# A nanobody against the GspE N-terminal domain

The target is a type II secretion system protein GspE N-terminal domain-containing protein from Spirochaetota.

Target sequence: MQIGQMLIQEGLITKEELNVGLALQRYKRKNQKLGEILIDIGYLTIKDFEQILFMQLQDIDLEKELEQV

Starting nanobody, numbered sequentially along the chain: QVQLQESGGGLVQPGGSLRLSCAASGRTSSSDPNSWFRQAPGKEREFVAVAIFAYGSIFYADSVQGRFTVSRDDAKNTVYLQMNSLKPEDTAVYYCAIKVELPSGRLETYWGQGTQVTVSS

Every structure and effect described here comes from computer prediction, with nothing measured in a laboratory.

## CDR3 and target Glu17

The first candidate carries two edits in the nanobody's CDR3, Lys99Arg and Thr109Ser. Lys99 forms a salt bridge with target Glu17, lies against Tyr43 and hydrogen bonds to the backbone of Leu12 and Tyr43, while Thr109 hydrogen bonds to Glu17. Computed binding goes down, and the starting design remains the current lead. The candidate has no reliable placement on the target. Both edits preserve the general chemistry, so side-chain shape may matter here, though their effects cannot be separated.

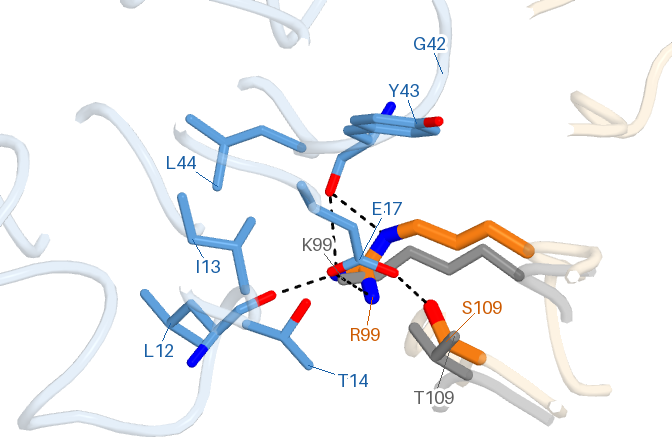
Lys99Arg and Thr109Ser near target Leu12, Glu17 and Tyr43, with old side chains gray, new ones orange and target residues blue. Each close-up shows one of several predicted models, with close polar atoms joined by dashes; the text goes by what most predictions agree on, which may be fewer bonds.

## CDR2 and the target's Leu24 region

The next candidate combines Phe59Trp with Thr109Lys. Phe59, in CDR2, rests on target Leu24, and Thr109 is a partner of Glu17. The pair comes out far behind in the prediction. Again the binding mode is uncertain. Either larger side chain could be hard to accommodate, and the chance to pair lysine with Glu17 does not rescue the combination.

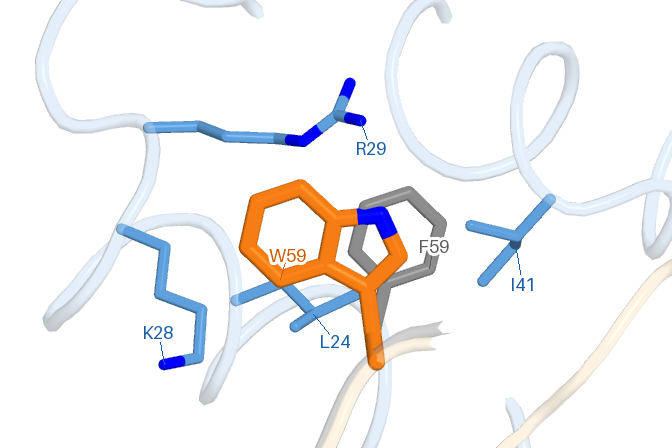
Phe59Trp, laid onto the earlier design's pose, near target Leu24, Lys28 and Arg29.

Phe59Asp, made alone, replaces the aromatic ring on target Leu24 with a short acidic side chain. Computed binding goes up, and this becomes the current lead. Asp59 still touches Leu24 and adds salt bridges to target Lys28 and Arg29, while the nanobody's Val50 gains contact with target Ile41. The likely reason is that a carboxylate complements the neighboring positive charges, which phenylalanine leaves unpaired.

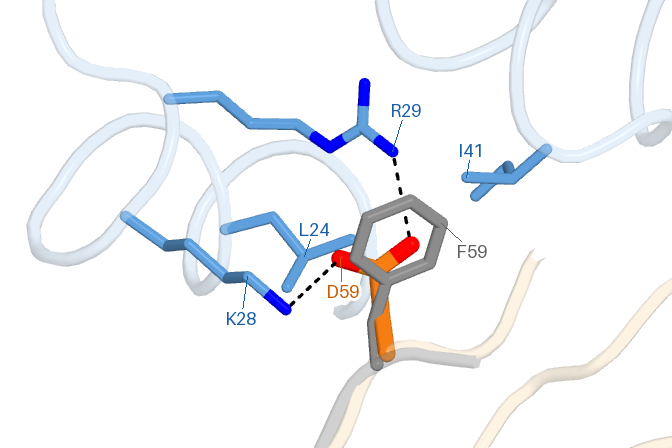
Phe59Asp beside target Leu24, Lys28 and Arg29.

## The loops and the target's Tyr43 region

Lys99Thr and Arg106Leu together remove two positive charges from CDR3. Lys99 links target Glu17 to the backbone of Leu12 and Tyr43, whereas Arg106 only grazes Glu10 and Gly11. Computed binding goes down sharply. The nanobody docks differently, with Thr99 against target Leu53 and Leu106 against Met1 and Gln2. Losing the lysine's polar network plausibly unseats it, although the second edit may contribute.

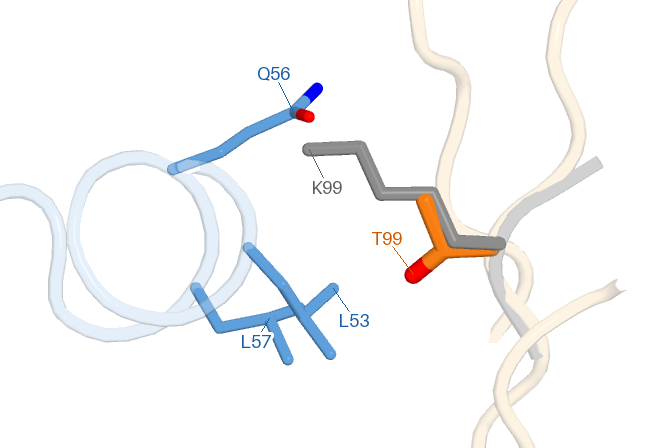
Lys99Thr near target Leu53, Gln56 and Leu57, with the old binder laid onto the new pose.

Tyr55Gly in CDR2 and Glu108Gln in CDR3 alter residues that have no lasting contact with the target. The candidate comes out ahead in the prediction, and both edits join the current lead. Neither new residue holds a steady contact either, so the interface contacts do not explain the gain.

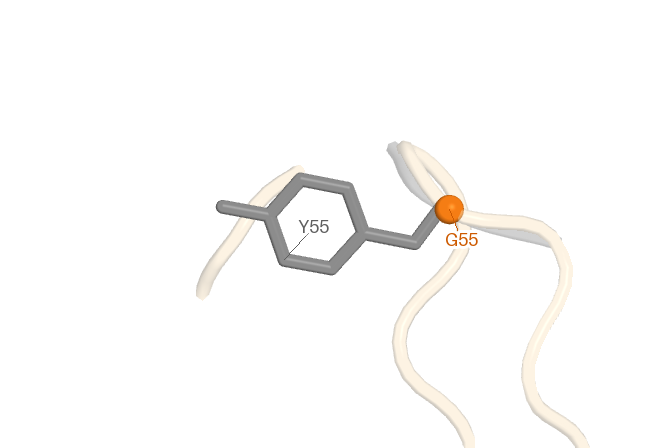
Tyr55Gly, with no target residue close enough to be drawn.

Another candidate pairs Pro33Arg in CDR1 with Leu107Phe in CDR3. In the current lead, Pro33 sits against target Gly42 and Tyr43, and Leu107 against Leu44 and Thr45 in the same loop. In the prediction it comes out well behind. No dependable arrangement of the complex emerges. Both replacements are bulkier and may crowd this loop, and removing proline could also loosen CDR1.

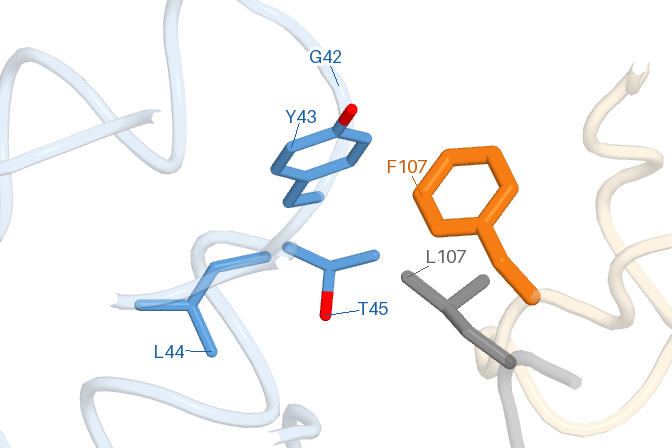
Leu107Phe beside the target loop from Gly42 to Thr45.

Ser35Asn and Thr109Met change two small hydroxyl-bearing residues: Ser35 hydrogen bonds to target Tyr43, and Thr109 to Glu17. Computed binding goes up, so both edits are carried forward. Asn35 keeps the hydrogen bond and also presses against Tyr43, while Met109 gives up its predecessor's bond to lie along both Glu17 and Tyr43.

Elsewhere, the nanobody's Leu107 reaches Tyr43, Pro33 meets Ile41 and framework Arg45 forms a salt bridge with Glu16. Lys99 loses its bond to Leu12 and some close contact with Glu17. Fuller enclosure of the target's tyrosine probably outweighs these losses, but the credit belongs to the pair.

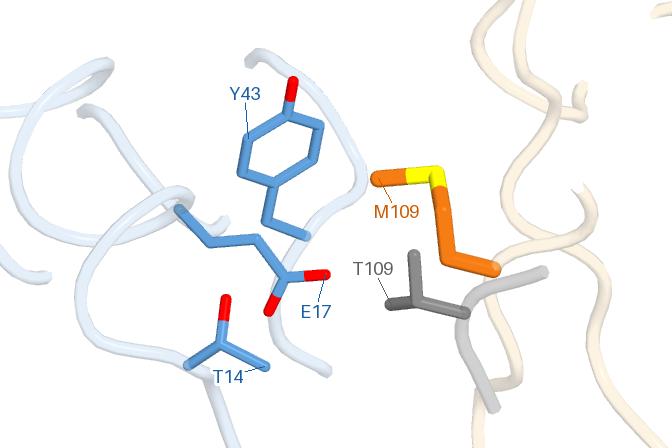
Thr109Met near target Thr14, Glu17 and Tyr43.

## Target Ile41 and Arg29

Val50Ile enlarges the residue touching target Ile41, and the accompanying Asp59Ser removes the carboxylate that sits by Leu24 and pairs with Arg29. This candidate comes out behind the current lead in the prediction. Ile50 still meets Ile41, and Ser59 hydrogen bonds to Arg29 but leaves Leu24. The nanobody's Ser57 loses its own bond to Arg29, while Gln65 gains one to Lys28. A neutral hydroxyl is probably a poor substitute for the salt bridge, though the extra bulk at position 50 may also count.

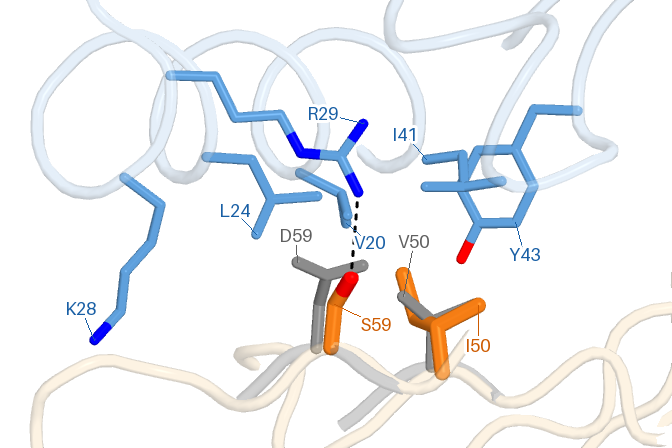
Asp59Ser and Val50Ile near target Leu24, Arg29 and Ile41.

## The side chains around target Tyr43

Asn35Gly and Leu107Asn both concern neighbors of target Tyr43: Asn35 hydrogen bonds to it, and Leu107 covers it along with Leu44 and Thr45. Computed binding goes down by a wide margin. Gly35 makes no stable contact, Asn107 only brushes Thr45, and the bond from Ser57 to target Arg29 disappears. Added contacts from Phe47 to target Ala23 and from Lys99 to Glu17 do not compensate, which suggests that covering the Tyr43 loop matters more.

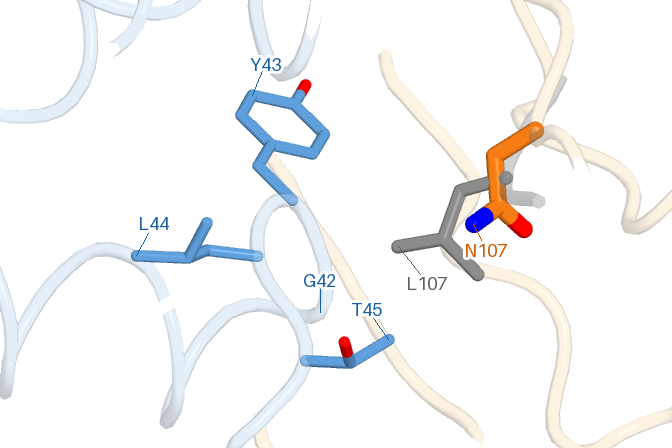
Leu107Asn next to target Tyr43, Leu44 and Thr45.

Met109Leu is a single edit that exchanges the methionine lying along target Glu17 and Tyr43 for another hydrophobic residue of similar volume. It comes out far behind in the prediction. Leu109 scarcely reaches Glu17 and loses Tyr43. Hydrophobicity alone seems insufficient: methionine's long, flexible, unbranched chain can probably extend where leucine's forked end cannot.

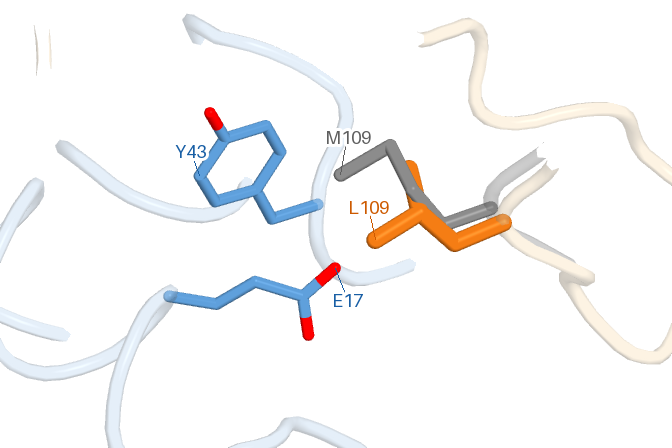
Met109Leu with target Glu17 and Tyr43.

Ser57Pro removes the hydroxyl bonded to target Arg29, and its companion Leu107Met replaces the residue spanning Tyr43, Leu44 and Thr45. Computed binding holds about level, and the current lead stays as it is. Pro57 touches target Asp40, and Met107 retains only Tyr43. Lys99 meanwhile recovers its bond to the Leu12 backbone and its close contact with Glu17. Gains and losses may cancel, or both edits may simply be tolerated.

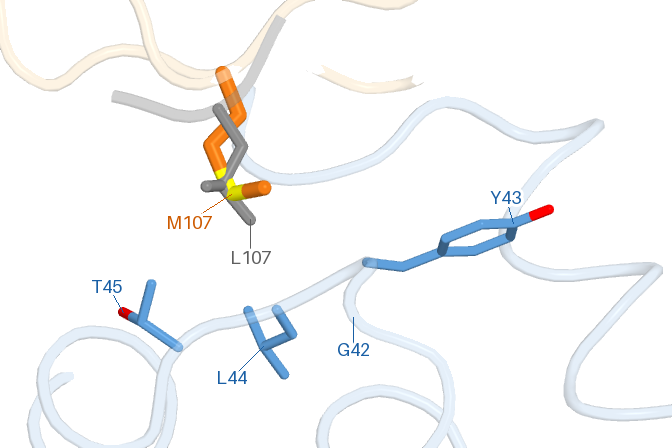
Leu107Met beside target Tyr43, Leu44 and Thr45.

Met109Val puts a short, branched side chain in place of the methionine against target Glu17 and Tyr43. Here computed binding goes down. Val109 makes only a glancing contact with Glu17, and the nanobody also loses the contacts of Leu107 with Tyr43 and of Trp111 with Glu16. Like leucine, valine appears to lack the necessary reach, although the contacts do not explain why it costs less.

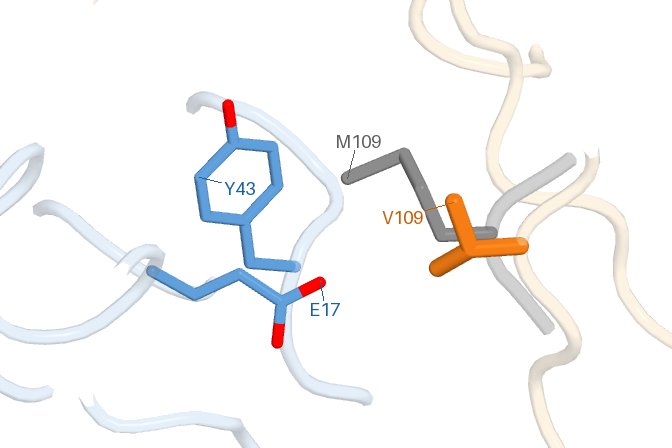
Met109Val with target Glu17 and Tyr43.

## The CDR2 partners of target Arg29

Ser57Glu with Asp59Val moves the negative charge along CDR2. In the current lead, Ser57 hydrogen bonds to target Arg29, and Asp59 pairs with that arginine while touching Leu24. The prediction has this candidate coming out far behind. Glu57 does form a salt bridge with Arg29, and Val59 keeps the Leu24 contact, so the same kinds of interaction survive. Contacts alone do not account for so large a drop, but the charge may need to sit at position 59.

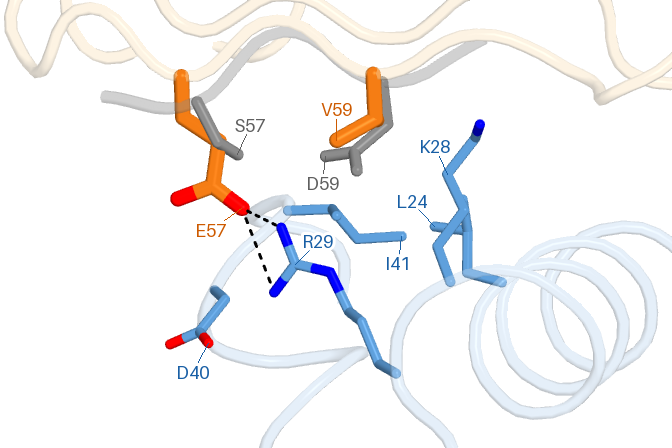
Asp59Val and Ser57Glu near target Leu24, Lys28 and Arg29.

Val50Thr introduces a hydroxyl into the side chain against target Ile41, while Ser57Trp replaces the hydrogen-bond partner of Arg29 with a large ring. Computed binding goes down with this pair. Thr50 stays against Ile41, and Trp57 lies on Arg29 and Asp40 without the former bond. Placing a polar group beside isoleucine may be costly, as may trading the hydrogen bond for bulk.

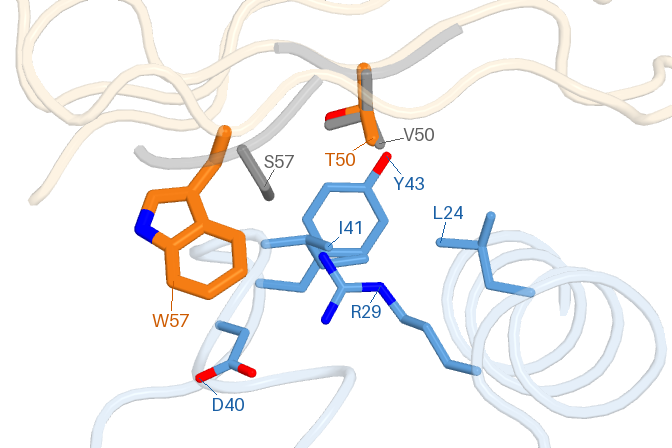
Ser57Trp and Val50Thr near target Arg29, Asp40 and Ile41.

## The target loop from Gly42 to Thr45

Leu107Tyr, on its own, changes the residue that covers target Tyr43, Leu44 and Thr45. The candidate comes out behind in the prediction. Tyr107 touches only Thr45. Although Lys99 gains close contact with target Glu17, Pro33 loses Ile41 and Ser57 loses Arg29. The rigid ring probably fits the loop less well than an aliphatic chain and shifts the nanobody's seating.

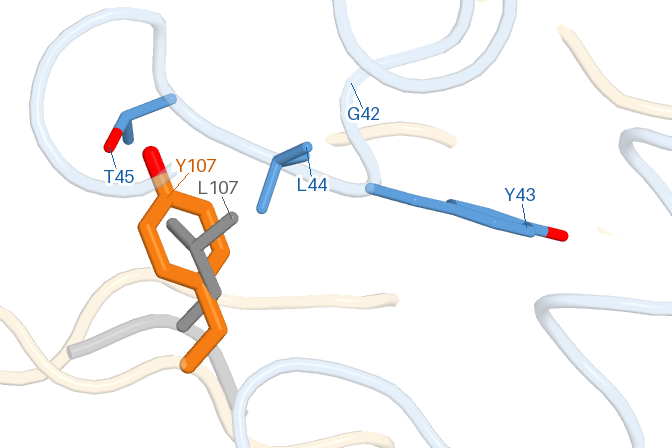
Leu107Tyr beside target Tyr43, Leu44 and Thr45.

Pro33Val and Lys99Ile place branched hydrophobic residues in CDR1 and CDR3. Pro33 rests against target Ile41 and Gly42, and Lys99 joins Glu17 to the backbone of Tyr43. Computed binding goes down steeply. The prediction cannot settle on a trustworthy complex. Isoleucine can supply neither the salt bridge nor the side-chain hydrogen bond, a likely cause, though proline's loss may add to it.

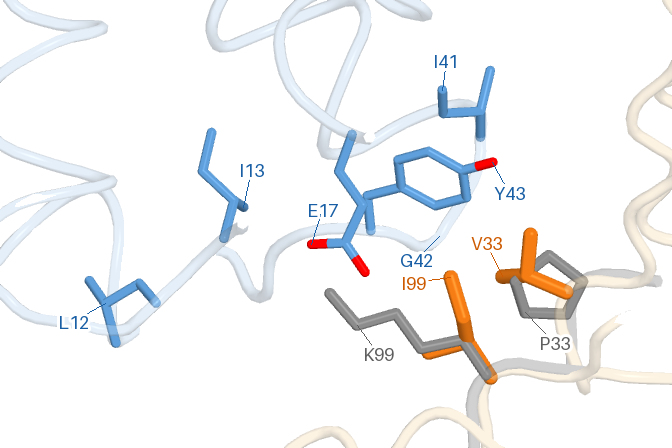
Lys99Ile and Pro33Val, laid onto the earlier design's pose, near target Glu17, Ile41 and Tyr43.

## What the target wants from a binder

The best design carries Ser35Asn, Tyr55Gly, Phe59Asp, Glu108Gln and Thr109Met. It comes out far ahead of the starting nanobody in the prediction, and its interface is modelled with confidence.

Final sequence: QVQLQESGGGLVQPGGSLRLSCAASGRTSSSDPNNWFRQAPGKEREFVAVAIFAGGSIDYADSVQGRFTVSRDDAKNTVYLQMNSLKPEDTAVYYCAIKVELPSGRLQMYWGQGTQVTVSS

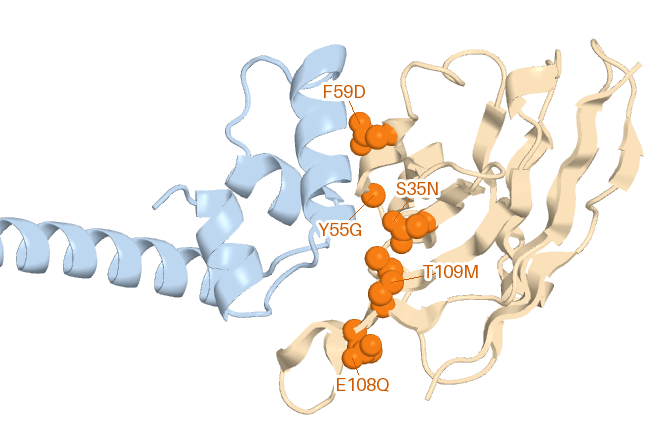
The whole final complex, with the target pale blue, the binder pale orange and side chains that differ from the start as orange spheres.

The predictions favor a binder that surrounds target Tyr43, using a hydrogen-bonding asparagine at position 35, an aliphatic residue such as leucine at 107 and a long, unbranched methionine at 109. They also favor complementary charges: Asp59 facing target Arg29, and Lys99 connecting Glu17 to the Tyr43 backbone. Every candidate that replaces Lys99 or Pro33 falls behind, although each includes a second edit.

The nanobody's Pro33, Val50 and Ile52 provide nonpolar cover for target Ile41. The unedited framework completes the modelled interface, with Phe37 and Phe47 on Val20, Arg45 and Trp111 at Glu16, and Asp62 against Tyr27. Gly55 and Gln108 help as a pair, for reasons the contacts leave open.

The clearest things to avoid, according to the predictions, are leucine or valine at position 109 and tyrosine at 107. Paired edits also argue against removing the charge at 59, shortening the side chain at 35 to glycine, or replacing Lys99, even with arginine.